# Fitting a helical minibinder to a peptidase M15A domain

The surface this binder covers is a patch of β-strands and the loops around them, mixing exposed aromatic rings with histidines and charged side chains. It belongs to the peptidase M15A C-terminal domain-containing protein of Sphingomonas lacunae, and the binder is a helical miniprotein of 93 residues. All structures here are computed, as is every verdict on whether a change helps, hurts or preserves binding; nothing is measured.

Target sequence: MKLVKEEAIPAVGRVEVASAFRLEALNACSKGASNSRHLTFAALDLIPLDQPDTVTSFTKLCARWRQAGARSKWGLGAYYDPAKPQHNQVARFHVDGTGWRTWGFSYGRASSGCNSL

Starting binder: SKLRRVVRLSRRFRRTILKLARGEISDGEFERRFERFMRGIYDIQPLYNSPFGDLGTLQYLISQETDPALKQAYISAFLSQFDEVMASAMAAA

A model of the two together, with the target as the first chain:
């Protein structure tokens, strides 16, 4: 995935792929002219390997994400909750290319770990 | 028990997915209910959000899609992934 090579790795170094999801194209090339598009996307959950802790990982990811801006189309799941340290033991983050946005554990902008970093 | 609470939340949100598919709620209302569902799950147990991250991607794609046929395809994919994720979560409990 281009975003991993161009954004995530420059921000935090090497990453482990914790999971991968790919939605294959639905054949929308059927009825009507407006339905000729194919439906695809990919999403990855990653864990940084080269960072000392989760705070450092998300600080770097959030800073890079802010710099990348809307044209990057970088969706960043920043699973960091400063109010619940027991959930921050692993710096797992989500990457997709569907639009420049960020979220956290409750999957809304307000829950993004980037809000506090 | 935590399992019983997860089952109840899952069933309620599954009905919400079906309402979206039938055009009975807006994309905005669906997004709000998805966030509420996720907060409910998060409050019950700490989760790695990998399986739910895919649902978040699909929810966003649904909200951005203007072609009714493609939008319905995304909603169907969401429901299929939701059932898979919840079946896995319940088996692990």
């Amino acid at each position: 995935m281009k975003l991993v090579k161009e954004e995530a790795i420059p921000a935090v170094g090497r990453v482990e792929v914790a999971s991968a999801f790919r939605l294959e194209a639905l054949n929308a090339c059927s009825k009507g002219a407006s339905n000729s598009r194919h439906l695809t996307f990919a999403a990855l959950d990653l864990i940084p390997l080269d960072q000392p802790d989760t705070v450092t990982s998300f600080t770097k990811l959030c800073a890079r994400w802010r710099q990348a801006g809307a044209r990057s189309k970088w969706g960043l799941g920043a699973y960091y909750d400063p109010a619940k340290p027991q959930h921050n033991q692993v710096a797992r983050f989500h990457v997709d290319g569907t639009g420049w946005r960020t979220w956290g554990f409750s999957y809304g902008r307000a829950s993004s770990g980037c809000n506090s970093l | 028990s935590k399992l019983r609470r997860v089952v109840r939340l899952s069933r309620r949100f599954r009905r919400t997915i079906l309402k979206l598919a039938r055009g009975e709620i807006s994309d905005g209302e669906f997004e709000r209910r998805f966030e509420r569902f996720m907060r409910g799950i998060y409050d019950i147990q700490p989760l790695y959000n990998s399986p739910f991250g895919d649902l978040g991607t699909l929810q966003y794609l649904i909200s951005q899609e203007t072609d009714p046929a493609l939008k319905q395809a995304y909603i169907s994919a969401f429901l299929s992934q939701f059932d898979e994720v919840m079946a896995s979560a319940m088996a692990a409990a």

Each mutant is made from the best design so far, the parent, and replaces it only if predicted to bind better. Mutations are always in the binder.

## Helix 4 and its neighbours

We begin with S50→F in helix 3, G56→P in helix 4 and Q81→E in helix 5. S50 grazes target D45 and R92, G56 grazes target R101 and Y107, and Q81 rests on target F21. The model suggests that the trio leaves affinity higher than before, so this becomes the parent. P56 lies against target W103 and Y107 and hydrogen-bonds through its backbone to R101. F50 only brushes target Y107, and E81 has no lasting partner. Proline stacking on aromatic rings is a plausible explanation, but the mutations share the credit.

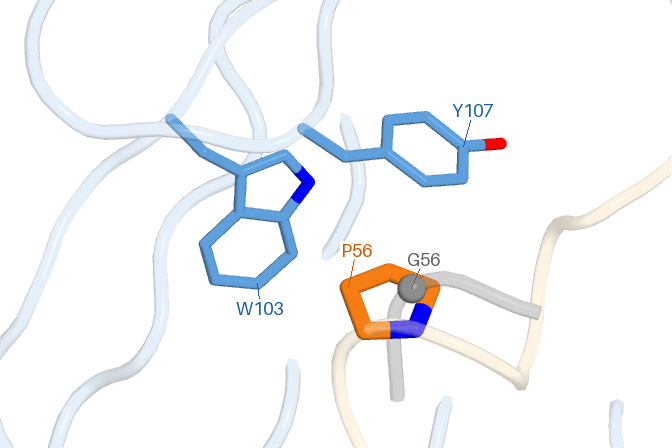
G56→P beside target W103 and Y107, with the old side chain gray, the new one orange and target residues blue. The close-ups each come from a single predicted structure, whose polar contacts are dashed; the text goes by what most predictions agree on, which may be fewer bonds.

Next come Y42→V in helix 2, N49→P and G53→S. Y42 hydrogen-bonds to target D81 and leans on K84, H87 and F105; N49 skims target H87, and G53 skims target F21, H94 and Y107. According to the prediction, this mutant binds much like the parent, which stays. V42 keeps only target F105, P49 meets target F105 and Y107, and S53 hydrogen-bonds to target D45. Backbone hydrogen bonds also reach target Y107 from both 49 and 53, and H94 from 53, without evident net benefit.

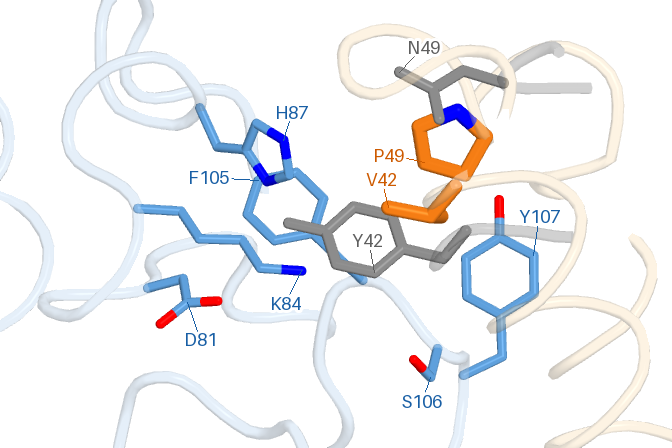
Y42→V and N49→P with target D81, K84, H87, F105, S106 and Y107.

R39→F, P56→D and L61→F alter a glancing contact with target S106, the proline against target W103 and Y107, and a leucine on target T98. We'd expect binding to be far weaker than the parent's. No reliable complex emerges. A carboxylate against aromatic rings could be costly, as could extra bulk at 61, but the effects can't be separated.

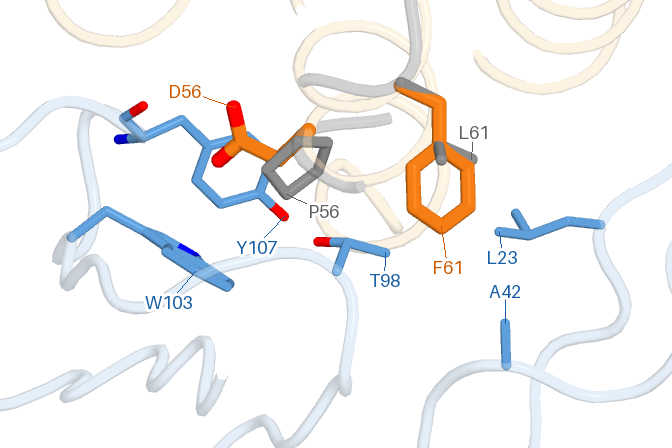
P56→D and L61→F laid onto the parent's pose, with target L23, A42, T98, W103 and Y107.

P56→I changes just the proline that touches target W103, Y107 and R101. By the model's reckoning, this mutant is a weaker binder than the parent. Isoleucine still reaches both rings, but the backbone bond to target R101 disappears and the binder shifts, pulling its M38 off target S106. Hydrophobicity alone seems insufficient; proline's compact shape probably matters.

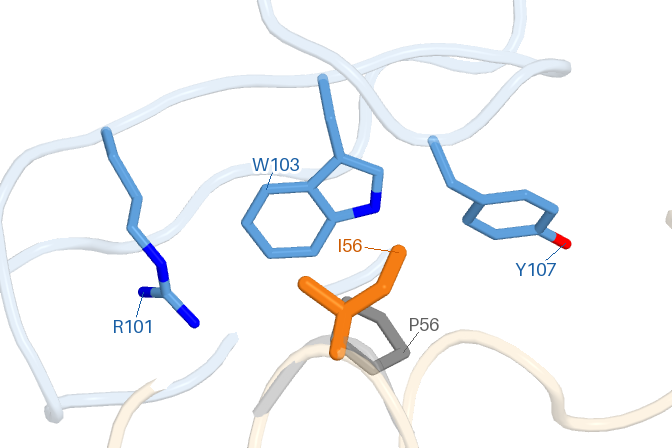
P56→I with target R101, W103 and Y107.

## Helices 2, 4 and 5 across the target face

Y42→V on its own removes the ring that spans target D81, K84, H87 and F105. With it applied, predicted binding is roughly maintained, and the parent stays. Valine holds on to target F105, while binder E35 gains target S106 and binder G53 gains a backbone bond to target H94. The tyrosine's bond to target D81 therefore looks dispensable.

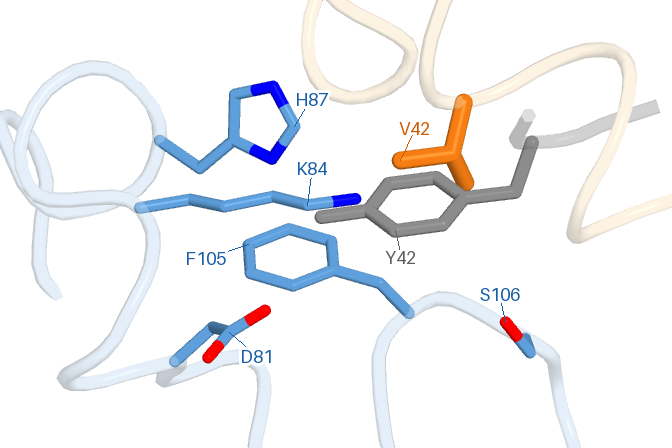
Y42→V with target D81, K84, H87, F105 and S106.

A77→P changes a helix 5 residue with no persistent target contact in the parent. Bearing this substitution, the binder is predicted to bind much less strongly, and the model cannot place it with confidence. Proline lacks the amide hydrogen a helix needs after its first turn, so the damage is probably to the binder's fold. P56, near the start of its helix, is likely easier to accommodate.

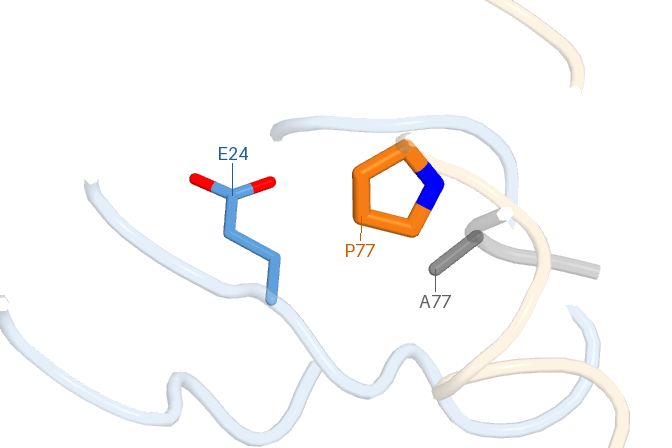
A77→P laid onto the parent's pose, near target E24.

P56→R puts a long, charged side chain where proline meets target W103, Y107 and R101. The model suggests that this leaves affinity lower than before. Arginine touches target W103 and hydrogen-bonds to the Y107 backbone, but the R101 bond is gone. The binder shifts again, and its F34 and M38 lose target Y107 and S106, respectively. As with isoleucine, a larger residue appears to unseat helix 2.

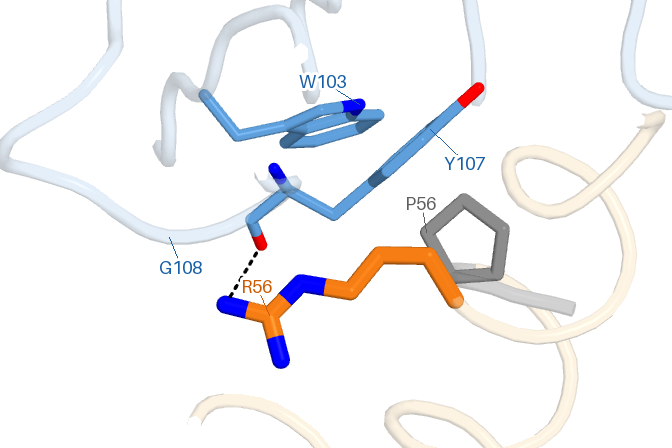
P56→R with target W103, Y107 and G108.

E35→W, L58→I and L61→V come together. E35 lies on target G108, L58 just reaches target L23, and L61 sits on target T98. According to the prediction, this mutant binds far worse than the parent. It has no dependable pose to inspect. Tryptophan might crowd the target loop, or the β-branched replacements might strain helix 4.

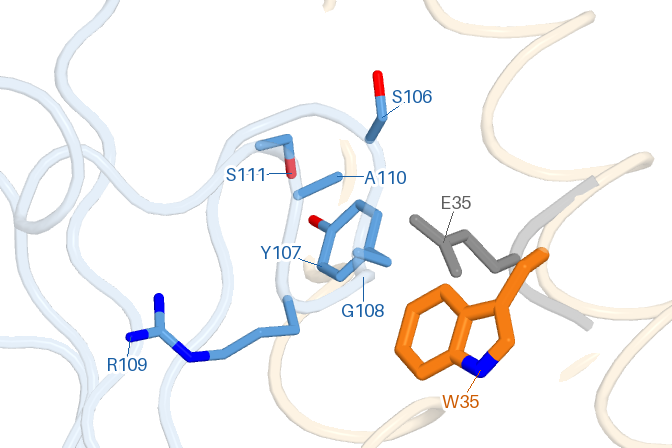
E35→W beside target S106, Y107, G108, R109, A110 and S111.

R39→E, Y42→T and L70→I change the light contact with target S106, the tyrosine spanning target D81, K84, H87 and F105, and a helix 5 contact with target R37. We'd expect weaker binding than the parent's. E39 still grazes target S106, T42 hardly reaches target K84, H87 and F105, and I70 only skims target N27. Binder P56 also loses its bond to target R101. Threonine may suit F105 less well than the similarly shaped but nonpolar valine, though the other mutations could be responsible.

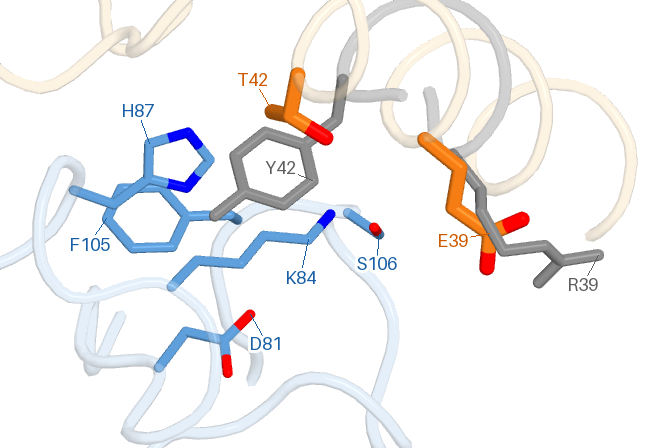
Y42→T and R39→E with target D81, K84, H87, F105 and S106.

M38→Q swaps the helix 2 methionine lying against target S106 and Y107 for a side chain of similar length. By the model's reckoning, the result is a far weaker binder than the parent. No credible docking is found. Since size changes little, polarity is the likely problem: an amide is costly to bury where methionine can simply mould itself to a ring.

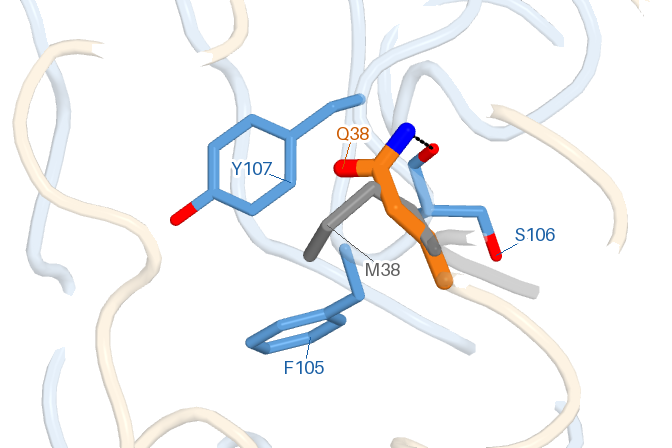
M38→Q with target F105, S106 and Y107.

E81→K reverses the charge of a binder residue that has no regular target partner. With it applied, binding is predicted to be reduced. Lysine reaches target F21, while binder P56 loses its bond to target R101. The added positive charge may be unwelcome, but the contacts don't clearly explain the result.

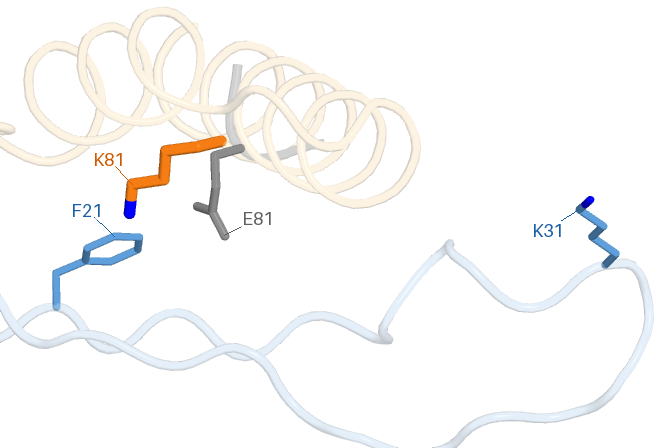
E81→K with target F21 and K31.

Y42→M, D54→N and L61→F replace the tyrosine at target D81, K84, H87 and F105, an aspartate on target F21, and the leucine on target T98. Bearing these substitutions, the binder is expected to bind far less strongly. Its placement is too uncertain to read contacts from. L61→F also featured in an earlier large drop, which makes it a suspect without isolating it.

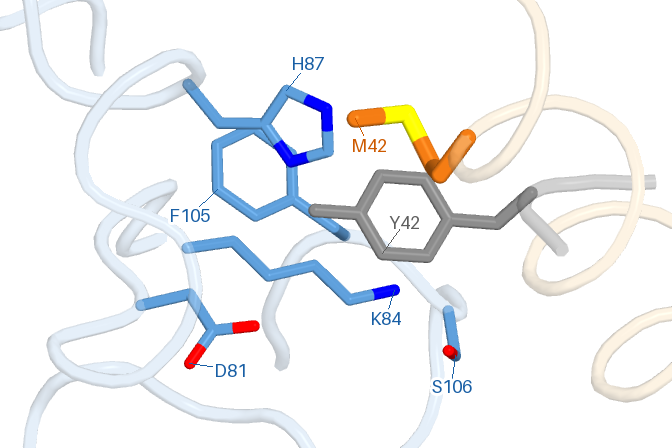
Y42→M with target D81, K84, H87, F105 and S106.

Y42→Q offers a flexible amide in place of the ring that contacts target D81, K84, H87 and F105. The model suggests that it leaves affinity lower than before. Glutamine touches target F105 and hydrogen-bonds to its backbone, but binder E35 slips from target G108 to S106, and binder P56 loses its R101 bond. Given valine's tolerance, nonpolar contact with F105 may count for more than a hydrogen bond here.

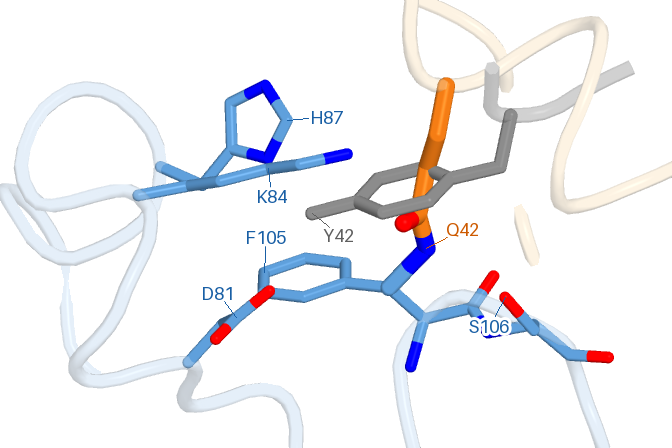
Y42→Q with target D81, K84, H87, F105 and S106.

L58→F enlarges a helix 4 residue that only grazes target L23. According to the prediction, this mutant binds worse than the parent. The ring does settle against target L23, but binder Y74 loses target L39. Filling this gap may come at the expense of helix 5's fit.

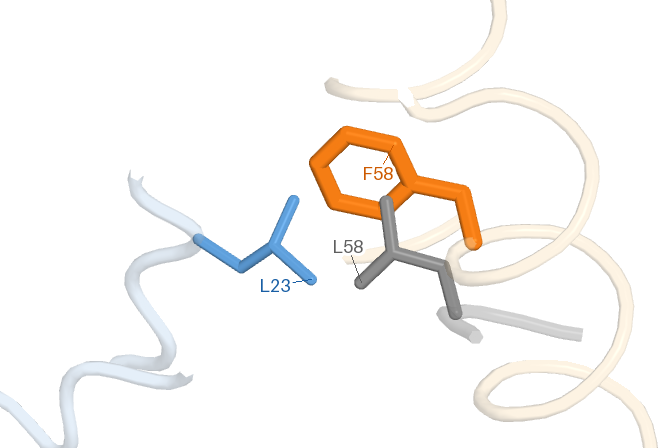
L58→F beside target L23.

Y42→I, P46→K and Y60→I change the tyrosine over target D81, K84, H87 and F105, a helix 3 proline without a consistent partner, and the tyrosine covering target T98, G99 and R101. We'd expect binding to be much weaker than the parent's. The model finds no convincing complex. Because valine is tolerated at 42, I would look first at Y60's lost coverage or the change at 46, though neither is tested alone.

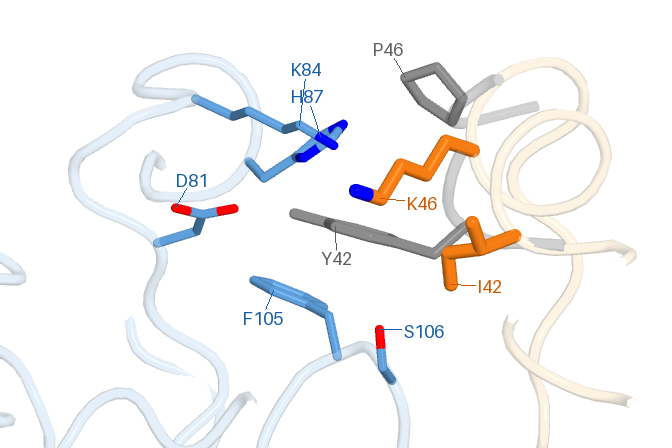
Y42→I and P46→K with target D81, K84, H87, F105 and S106.

T57→I alters the helix 4 threonine that hydrogen-bonds to target H94 and D96. By the model's reckoning, this is a far weaker binder than the parent. No trustworthy pose remains. Isoleucine keeps the β-branch but adds bulk and lacks the hydroxyl, probably leaving those polar target residues covered and without their partner.

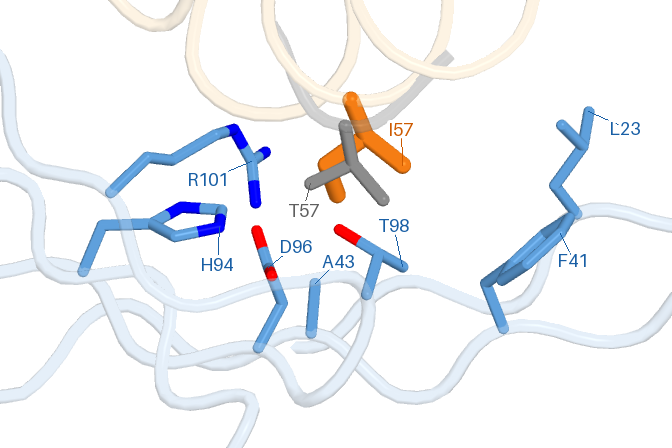
T57→I with target L23, F41, A43, H94, D96, T98 and R101.

## Around the junction of helices 3 and 4

D54→I replaces the aspartate resting on target F21. With it applied, predicted binding is enhanced, and this mutant becomes the parent. Isoleucine contacts both target F21 and F41, although binder F52 lets go of target Y107. A hydrocarbon side chain likely suits these phenylalanines better than a carboxylate, which gives up water to sit there.

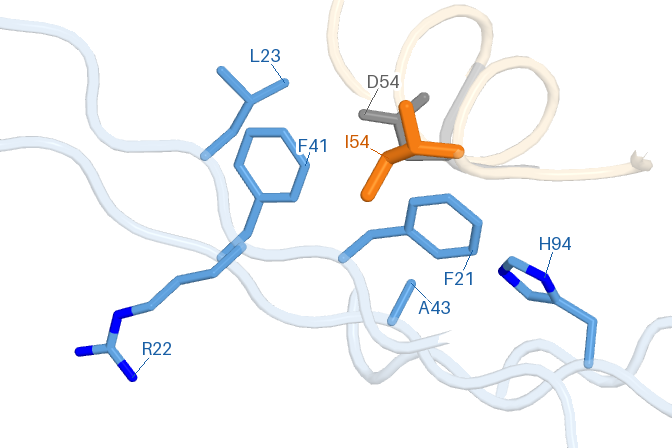
D54→I with target F21, R22, L23, F41, A43 and H94.

N49→V changes a helix 3 residue with no stable target contact in this parent. Bearing it, the binder is predicted to bind much more strongly, so it is carried forward. V49 lies against target Y107 and hydrogen-bonds to it through the backbone. Binder Y42 and P46 both gain contacts with target H87, while binder D43 loses its salt bridge to target K84. Better seating around Y107 probably explains the gain. P49 made similar Y107 contacts without benefit, so valine's shape or the accompanying residues presumably matter too.

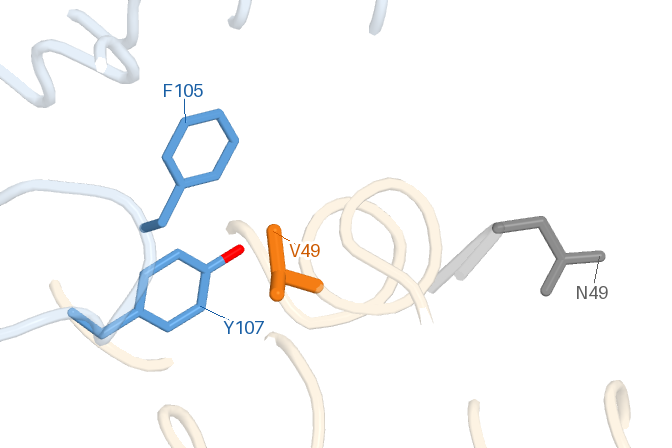
N49→V with target F105 and Y107, the old binder laid onto the new pose.

P46→M, F52→Y and L61→I alter the proline now on target H87, a loop residue brushing target Y107, and the leucine on target F41 and T98. The model suggests that they leave affinity far lower than before. Y52 reaches target Y79 and R92, and I61 keeps the leucine's partners, but M46 makes no lasting contact. The binder shifts, and its V49 loses both interactions with target Y107. That loss may well drive the drop, though no single mutation can be blamed.

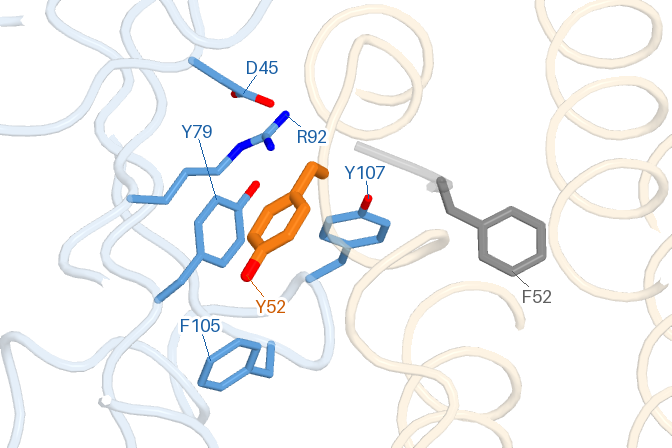
F52→Y with target D45, Y79, R92, F105 and Y107, the old binder laid onto the new pose.

## The complex as a whole

The best design carries N49→V, S50→F, D54→I, G56→P and Q81→E. It is predicted to bind far better than the starting binder, with a confidently modelled interface in which its F50 now lies against target Y79, R92 and F105.

Final binder: SKLRRVVRLSRRFRRTILKLARGEISDGEFERRFERFMRGIYDIQPLYVFPFGILPTLQYLISQETDPALKQAYISAFLSEFDEVMASAMAAA

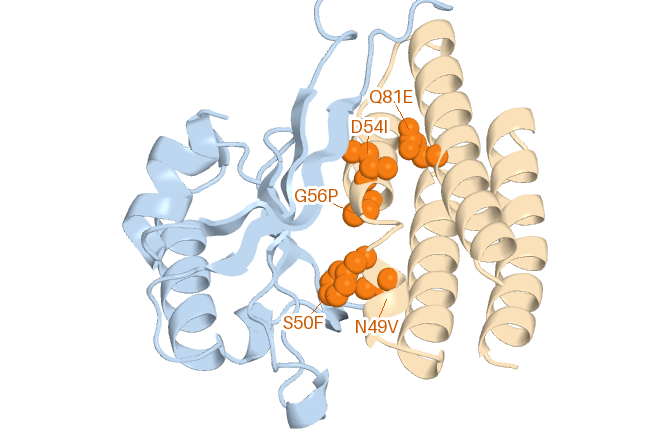
The final complex, with the target pale blue, the binder pale orange and side chains that differ from the start as orange spheres.

## What this target wants

The predictions favor nonpolar side chains around target Y107: methionine at binder position 38, valine at 49, and proline at 56, which also meets target W103. On the strands, they favor isoleucine at binder 54 against target F21 and F41, and threonine at 57 to hydrogen-bond with target H94 and D96. Binder 42 accepts tyrosine or valine against target F105. Binder Y60 and L61 cover the loop around target T98 and seem worth keeping, although they change only alongside other mutations.

The predictions disfavor glutamine at binder 38 or 42, isoleucine or arginine at 56, isoleucine at 57, phenylalanine at 58, proline at 77 and lysine at 81. Above all, they favor matching each patch's chemistry while keeping the rest of the binder seated, since a new contact often costs an existing one.